Antibody Fv mutants against an Acidilobus DUF2283 protein

The target is a DUF2283 domain-containing protein from Acidilobus.

Target sequence: MQGAGEGYPRKLVIGDINNMWIEYDKQSDTLYIGFSDKEAEESFMLDDGTIVNVSGDELISIVIQNASSRLNL

Starting Fv: VH: QVQLVQSGAEVKKPGASVKVSCKAFGYAFINNSIHWVRQAPGQGLEWVGWILPLNGTTKYAQKFQGRVTMTRDTSISTAYMELSRLRSDDTAVYYCARDARIGGFKAFDVWGQGTMVTVSS VL: DIQMTQSPSSVSASVGDRVTIACRASQDIDSYLNWYQQRPGKAPQLLIYAASKLYSGVPSRFSGSGSGTDFTLTINSLQPEDFATYYCQQTYDSSLTFGGGTKLEIK

Predicted structure:
Amino acid sequence: MQGAGEGYPRKLVIGDINNMWIEYDKQSDTLYIGFSDKEAEESFMLDDGTIVNVSGDELISIVIQNASSRLNL
Amino acid sequence: QVQLVQSGAEVKKPGASVKVSCKAFGYAFINNSIHWVRQAPGQGLEWVGWILPLNGTTKYAQKFQGRVTMTRDTSISTAYMELSRLRSDDTAVYYCARDARIGGFKAFDVWGQGTMVTVSS
Amino acid sequence: DIQMTQSPSSVSASVGDRVTIACRASQDIDSYLNWYQQRPGKAPQLLIYAASKLYSGVPSRFSGSGSGTDFTLTINSLQPEDFATYYCQQTYDSSLTFGGGTKLEIK
């Protein structure tokens, strides 16, 4: 289906990879991968329950649920 | 603008329960834990516990274990704290606060306005 | 629980003064230490996180230092709006704790 708009192709941009952080929260079994401290404008849940947080075309964070069973943590 | 708005003041008798609400605006509610902190009149800050709205996981300070329940309703971006079997020393302002995870560090960057709970006979 | 001890419990100072507030942890907490300001009748506000990192929008006259067990908040050139109570908070342990507070009063 062709849209009528001249939309920007949806690529996610990481502003500065050196700002990246990873934190595992054992209590909730949730892995956080942060790319920016900006507020996310949209959140998308993937089929596997992973949350992708974005602001415009910028990737803000990724949240992985049930991380211990999925990633040998 | 990111904001946490709490329910109004409560007056309760000893033995009752209170449920305080904390509605979030301006950010993706499910991703940040909500912490509850209380402050008795003229006293310092005391951490009560937290909830992660994403999946409802909680942790309570040992002092409150068995008397506090934290819940959320993600459809209205609202967190709740219920404290049961109230006693006079539960009289305090109860704050909710968002853990921002700034650079992966826990930090309470946004606080609600506070809810005064008065427990008196 | 990790005990957080603040000193002094109160301090009197004048506009333009430099003030130092100490916070000590009962065990090594690395740099997992925050500072909050609370004005009378208001909710606390974040000043410093990770011991020394200035939160966005906080004036540069505020600074934090220390690691391990001994931490310091410094306020250079006090302004009228700085008269408040200051709290440290450890985030090292899963059970968070606050210091008892330091009340900064006008002289």

All structures and binding outcomes here are computed predictions, not measurements.

The first mutant carries heavy-chain p.Asn31Val in CDR-H1 and p.Gly104Trp in CDR-H3, numbered sequentially along the chain. Asn31 hydrogen-bonds to target Asn53, while Gly104 only grazes target Trp21 and Glu23. Against the parent sequence, the best design so far, predicted binding is judged far worse. The model cannot place the mutant reliably. A lost hydrogen bond or the bulk of tryptophan could be responsible.

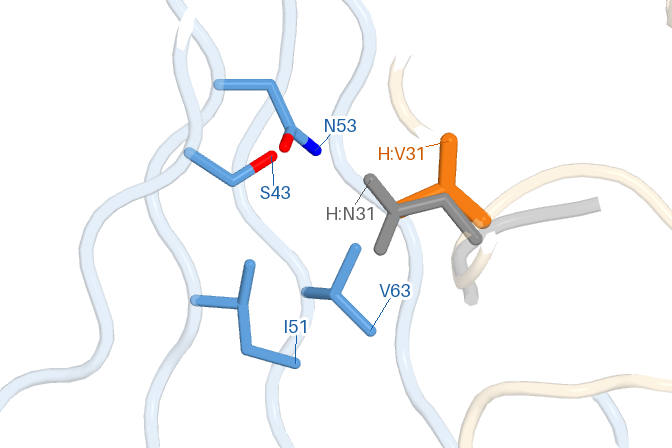
Heavy-chain p.Asn31Val, with the old side chain gray, the new one orange, and target Ser43, Ile51, Asn53 and Val63 blue. Dashes in these pictures mark polar contacts in a single prediction; the description keeps to bonds found in a majority of the models.

Heavy-chain p.Leu52Tyr in CDR-H2 comes with p.Gly103Val in CDR-H3. Leu52 brushes target Ser28, Thr30 and Tyr32, and the Gly103 backbone hydrogen-bonds to target Asp37. Compared with the parent sequence, this mutant shows a large loss of predicted affinity. No dependable binding mode emerges. Valine may restrict a backbone that needs glycine's flexibility, but the tyrosine could also contribute.

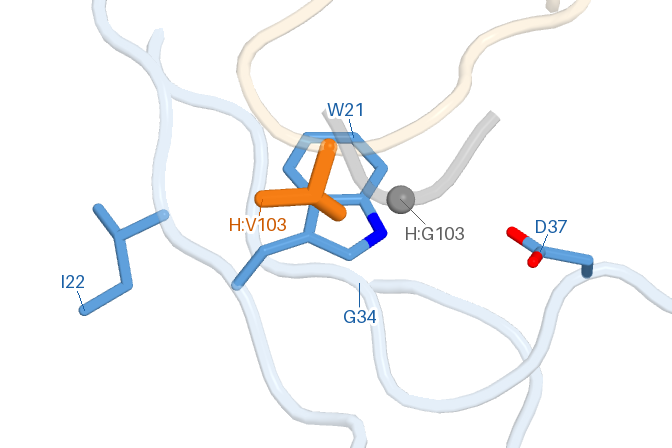
Heavy-chain p.Gly103Val, overlaid on the parent pose near target Trp21 and Asp37.

Heavy-chain p.Asn31Leu alone replaces the hydrogen-bond partner of target Asn53. Modelled affinity decreases sharply relative to the parent sequence, and the bound arrangement is uncertain. Leucine is close to asparagine in size but, like valine, has no polar group, which suggests that this target strand needs a hydrogen-bonding side chain opposite it.

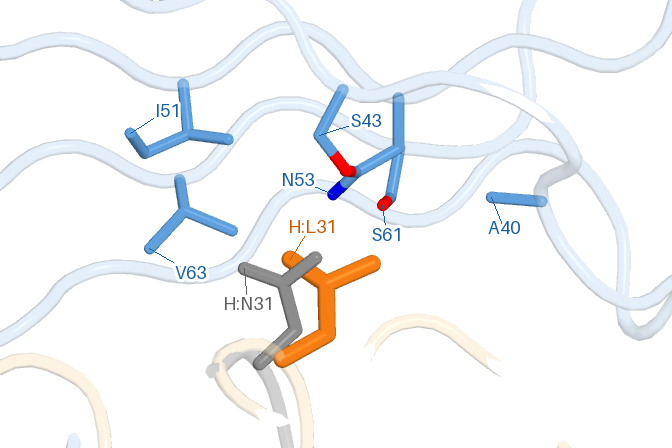
Heavy-chain p.Asn31Leu, overlaid on the parent pose near target Ile51, Asn53 and Val63.

The next mutant combines heavy-chain p.Ser33Phe in CDR-H1 with p.Thr57Ile in CDR-H2. Ser33 has no consistent target contact, and Thr57 rests against Gln27 and Ser28 in a target helix. Predicted binding is judged worse than that of the parent sequence. Both mutations trade a small hydroxyl-bearing residue for hydrophobic bulk, but there are no reliable contacts to explain the loss.

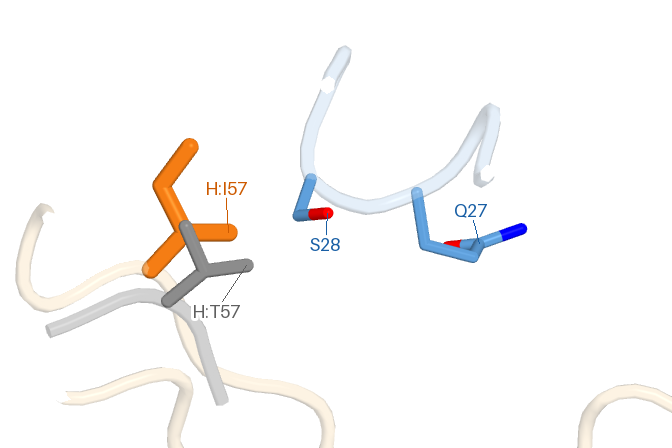
Heavy-chain p.Thr57Ile beside target Gln27 and Ser28.

Heavy-chain p.Ala28Ile changes a CDR-H1 alanine that scarcely reaches target Ala40 and Ser43. In comparison to the parent sequence, the mutant shows a large gain in predicted affinity. Ile28 packs against target Ala40, Glu42 and Ser43, where a loop runs into a strand. The larger, branched side chain probably covers surface that a methyl group leaves open. This mutant becomes the parent sequence.

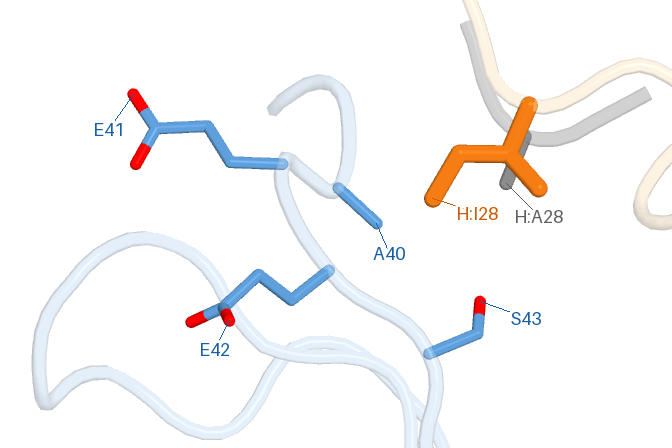
Heavy-chain p.Ala28Ile beside target Ala40, Glu41, Glu42 and Ser43.

Heavy-chain p.Asn31Thr and p.Thr57Val alter, respectively, the partner of target Asn53 and the residue lying against target Gln27 and Ser28. Computed affinity is roughly maintained, and the parent sequence stays. Thr31 keeps the hydrogen bond and adds packing against target Ile51 and Val63, while Val57 keeps both helix contacts. The added packing may be worth little, or the valine may offset it.

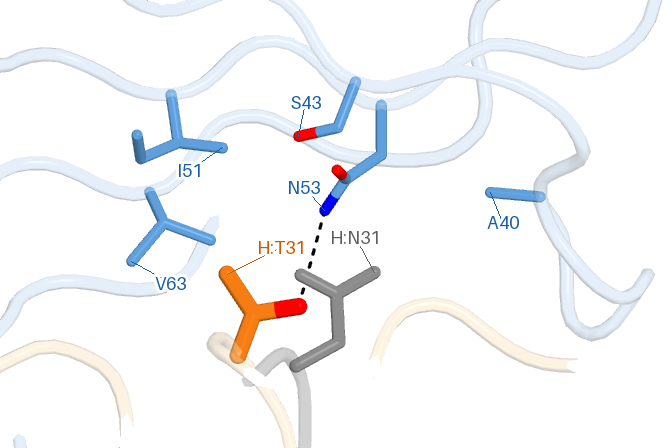
Heavy-chain p.Asn31Thr beside target Ile51, Asn53 and Val63.

Heavy-chain p.Arg98Asn replaces a CDR-H3 arginine that forms a salt bridge with Glu39 in a target loop. Against the parent sequence, predicted binding is judged far worse. The model settles on no clear complex. Short, neutral asparagine cannot form the salt bridge, and it may leave repulsion between target Glu39 and nearby heavy-chain Asp109 uncompensated.

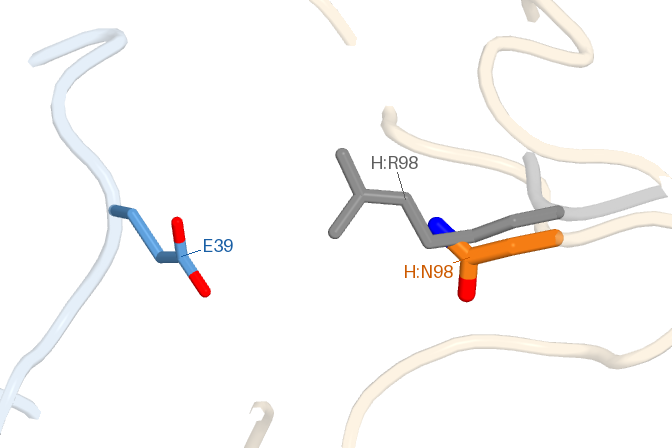
Heavy-chain p.Arg98Asn beside target Glu39.

Heavy-chain p.Thr58Gln in CDR-H2 is paired with p.Arg101Tyr in CDR-H3. The Thr58 backbone hydrogen-bonds to target Gln27, while Arg101 lies against target Trp21 and Tyr32 and forms a salt bridge with target Glu23. The mutant shows a large loss of predicted affinity compared with the parent sequence. Gln58 only skims target Gln27, and Tyr101 keeps the aromatic contacts without the salt bridge. Either lost polar interaction could matter.

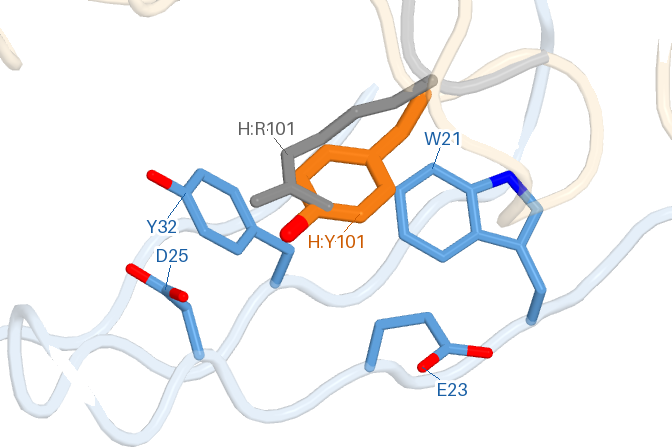
Heavy-chain p.Arg101Tyr beside target Trp21, Glu23, Asp25 and Tyr32.

Heavy-chain p.Asn31Ser and p.Thr57Val revisit the residues that contact target Asn53 and the target Gln27–Ser28 pair. With the parent sequence as reference, modelled affinity decreases. Ser31 retains the hydrogen bond, and Val57 now packs only against target Ser28. This mutant differs from the earlier Thr31 and Val57 mutant only at position 31, so threonine is favored over serine, plausibly because its methyl group reaches target Ile51 and Val63.

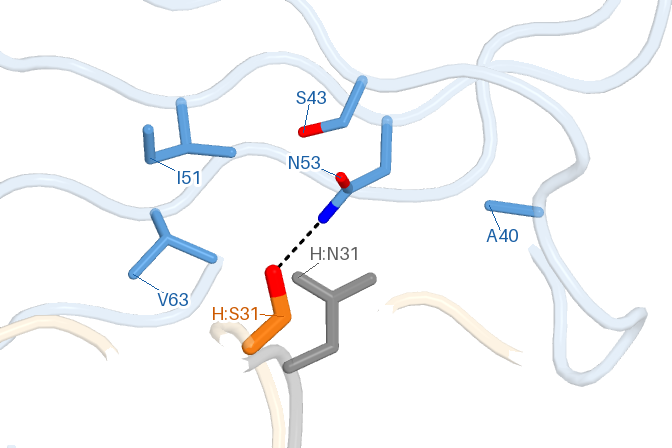
Heavy-chain p.Asn31Ser beside target Ile51, Asn53 and Val63.

Heavy-chain p.Arg101Tyr now appears alone, replacing the arginine that contacts target Trp21, Glu23 and Tyr32. Its predicted binding is judged far worse than that of the parent sequence. No trustworthy placement results, but the mutation is evidently damaging without any change at position 58. The likely reason is that an aromatic ring cannot replace the charge pairing with target Glu23.

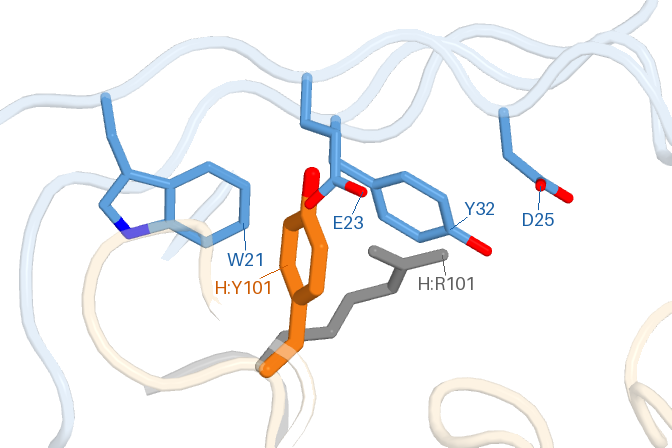
Heavy-chain p.Arg101Tyr, overlaid on the parent pose near target Trp21, Glu23 and Tyr32.

Heavy-chain p.Thr57Asn and p.Gly104Met change the threonine against target Gln27 and Ser28 and the glycine at the fringe of target Trp21 and Glu23. Compared with the parent sequence, the mutant shows a loss of computed affinity. Asn57 packs only against target Ser28, while Met104 gains packing against target Trp21. Losing the Gln27 contact or glycine's flexibility may outweigh that gain.

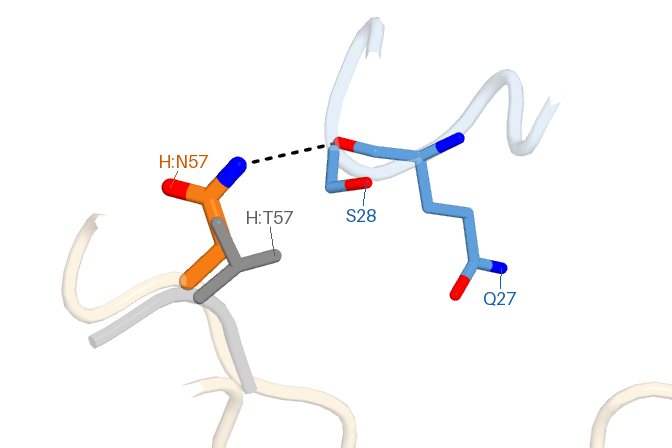
Heavy-chain p.Thr57Asn beside target Gln27 and Ser28.

Heavy-chain p.Gly103Ile replaces the glycine whose backbone bonds to target Asp37. Predicted affinity decreases steeply from that of the parent sequence, and the complex is poorly defined. As with valine earlier, a beta-branched side chain may crowd the site or distort the loop that presents this hydrogen bond.

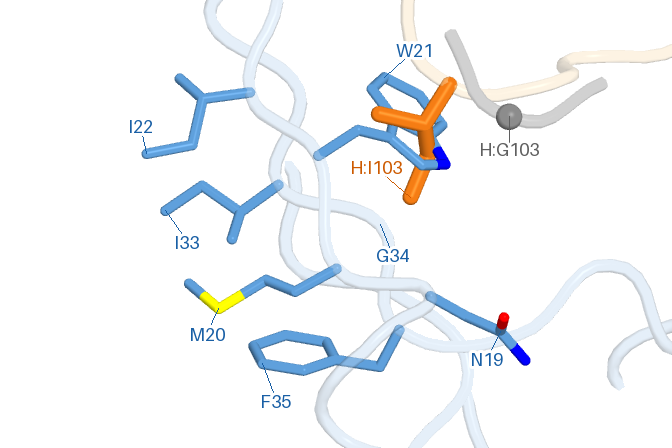
Heavy-chain p.Gly103Ile, overlaid on the parent pose near target Asn19, Trp21 and Gly34.

Heavy-chain p.Ile102Asn and p.Lys106His both fall in CDR-H3. Ile102 makes only glancing contact with target Asp37, as does Lys106 with target Glu23, its salt-bridge partner in the starting model. Against the parent sequence, predicted binding is judged better. Asn102 packs against Asp37, and His106 both packs against and hydrogen-bonds to Glu23. These polar side chains seem to fit the acidic surface more closely, though neither can be credited alone. Both enter the parent sequence.

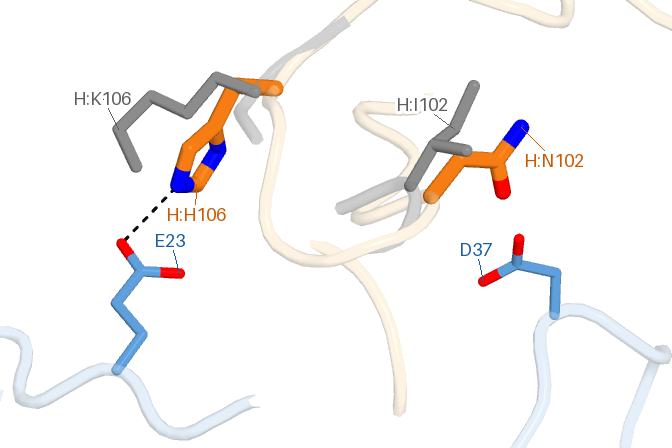
Heavy-chain p.Ile102Asn and p.Lys106His beside target Glu23 and Asp37.

Heavy-chain p.Gly103Arg again alters the backbone partner of target Asp37. The mutant shows a loss of modelled affinity relative to the updated parent sequence. Arg103 hydrogen-bonds to the backbone of target Asn19 and packs against target Asn19 and Trp21. However, the bond to Asp37 disappears, as does the packing of heavy-chain Asn102 there. The new contacts apparently do not repay the loosened hold on that target loop.

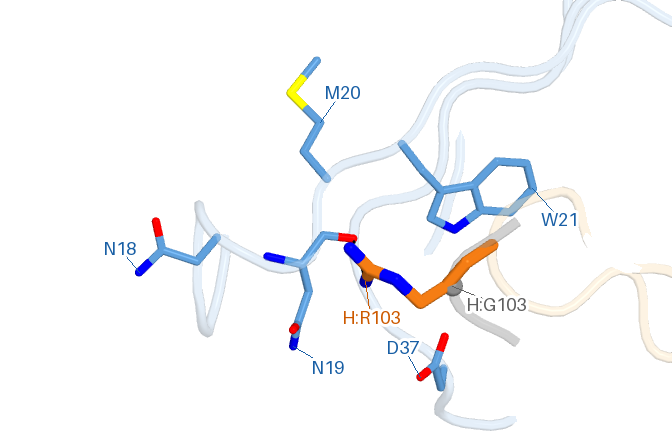
Heavy-chain p.Gly103Arg beside target Asn19, Trp21 and Asp37.

Heavy-chain p.Asn31Thr is combined with p.Ala100Lys in CDR-H3. Asn31 bonds to target Asn53, and Ala100 has no lasting target contact. With the parent sequence as reference, predicted affinity increases. Thr31 again keeps its hydrogen bond while packing against target Ile51 and Val63. Lys100 hydrogen-bonds to the backbone of target Asp37, and heavy-chain framework Val2 regains contact with target Glu39. A long, positive side chain plausibly suits this acidic loop, but the two contributions are not separated. Both mutations are kept.

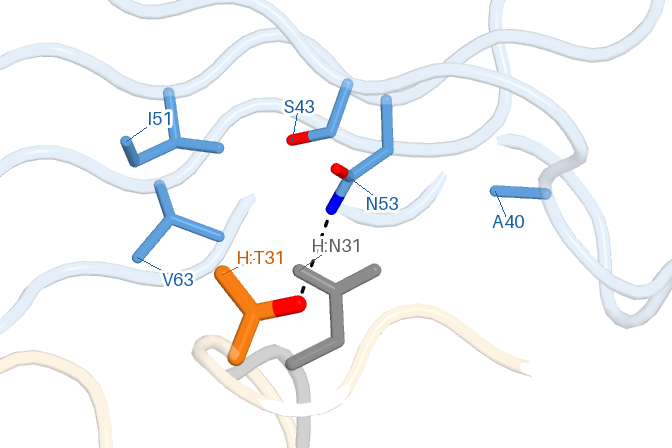
Heavy-chain p.Asn31Thr beside target Ile51, Asn53 and Val63.

The best design carries heavy-chain p.Ala28Ile, p.Asn31Thr, p.Ala100Lys, p.Ile102Asn and p.Lys106His, with the light-chain sequence unchanged. It is predicted to bind far better than the start, through a confidently modelled interface.

Final Fv: VH: QVQLVQSGAEVKKPGASVKVSCKAFGYIFITNSIHWVRQAPGQGLEWVGWILPLNGTTKYAQKFQGRVTMTRDTSISTAYMELSRLRSDDTAVYYCARDKRNGGFHAFDVWGQGTMVTVSS VL: DIQMTQSPSSVSASVGDRVTIACRASQDIDSYLNWYQQRPGKAPQLLIYAASKLYSGVPSRFSGSGSGTDFTLTINSLQPEDFATYYCQQTYDSSLTFGGGTKLEIK

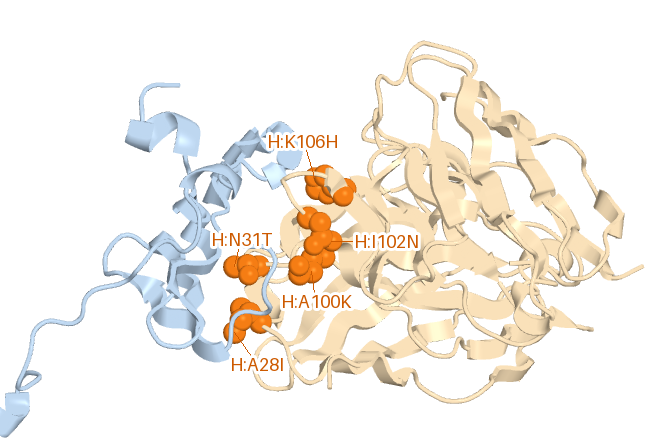
The final complex, with the target pale blue, the binder pale orange, and side chains that differ from the start as orange spheres.

Against this target, the predictions favor a heavy-chain CDR-H3 that meets acidic residues with positive and polar side chains. Arg98 pairs with target Glu39, and Arg101 pairs with target Glu23 while lying against target Trp21 and Tyr32. Gly103 holds target Asp37 through its backbone. Lys100 and Asn102 at target Asp37, and His106 at target Glu23, fit the same pattern, although each is tested only alongside another mutation.

In heavy-chain CDR-H1, the predictions favor hydrophobic Ile28 against target Ala40, Glu42 and Ser43, the clearest single gain. Position 31 does best with a hydrogen-bonding asparagine or threonine facing target Asn53. In CDR-H2, Trp50, Thr57 and Thr58 meet the target helix, and Leu54 covers target Ile51 and Gln65. The predictions disfavor neutralizing heavy-chain Arg98 or Arg101, replacing Gly103, or making position 31 purely hydrophobic. Extra bulk at heavy-chain positions 33, 52 and 104 is also suspect, though that evidence comes only from paired mutations.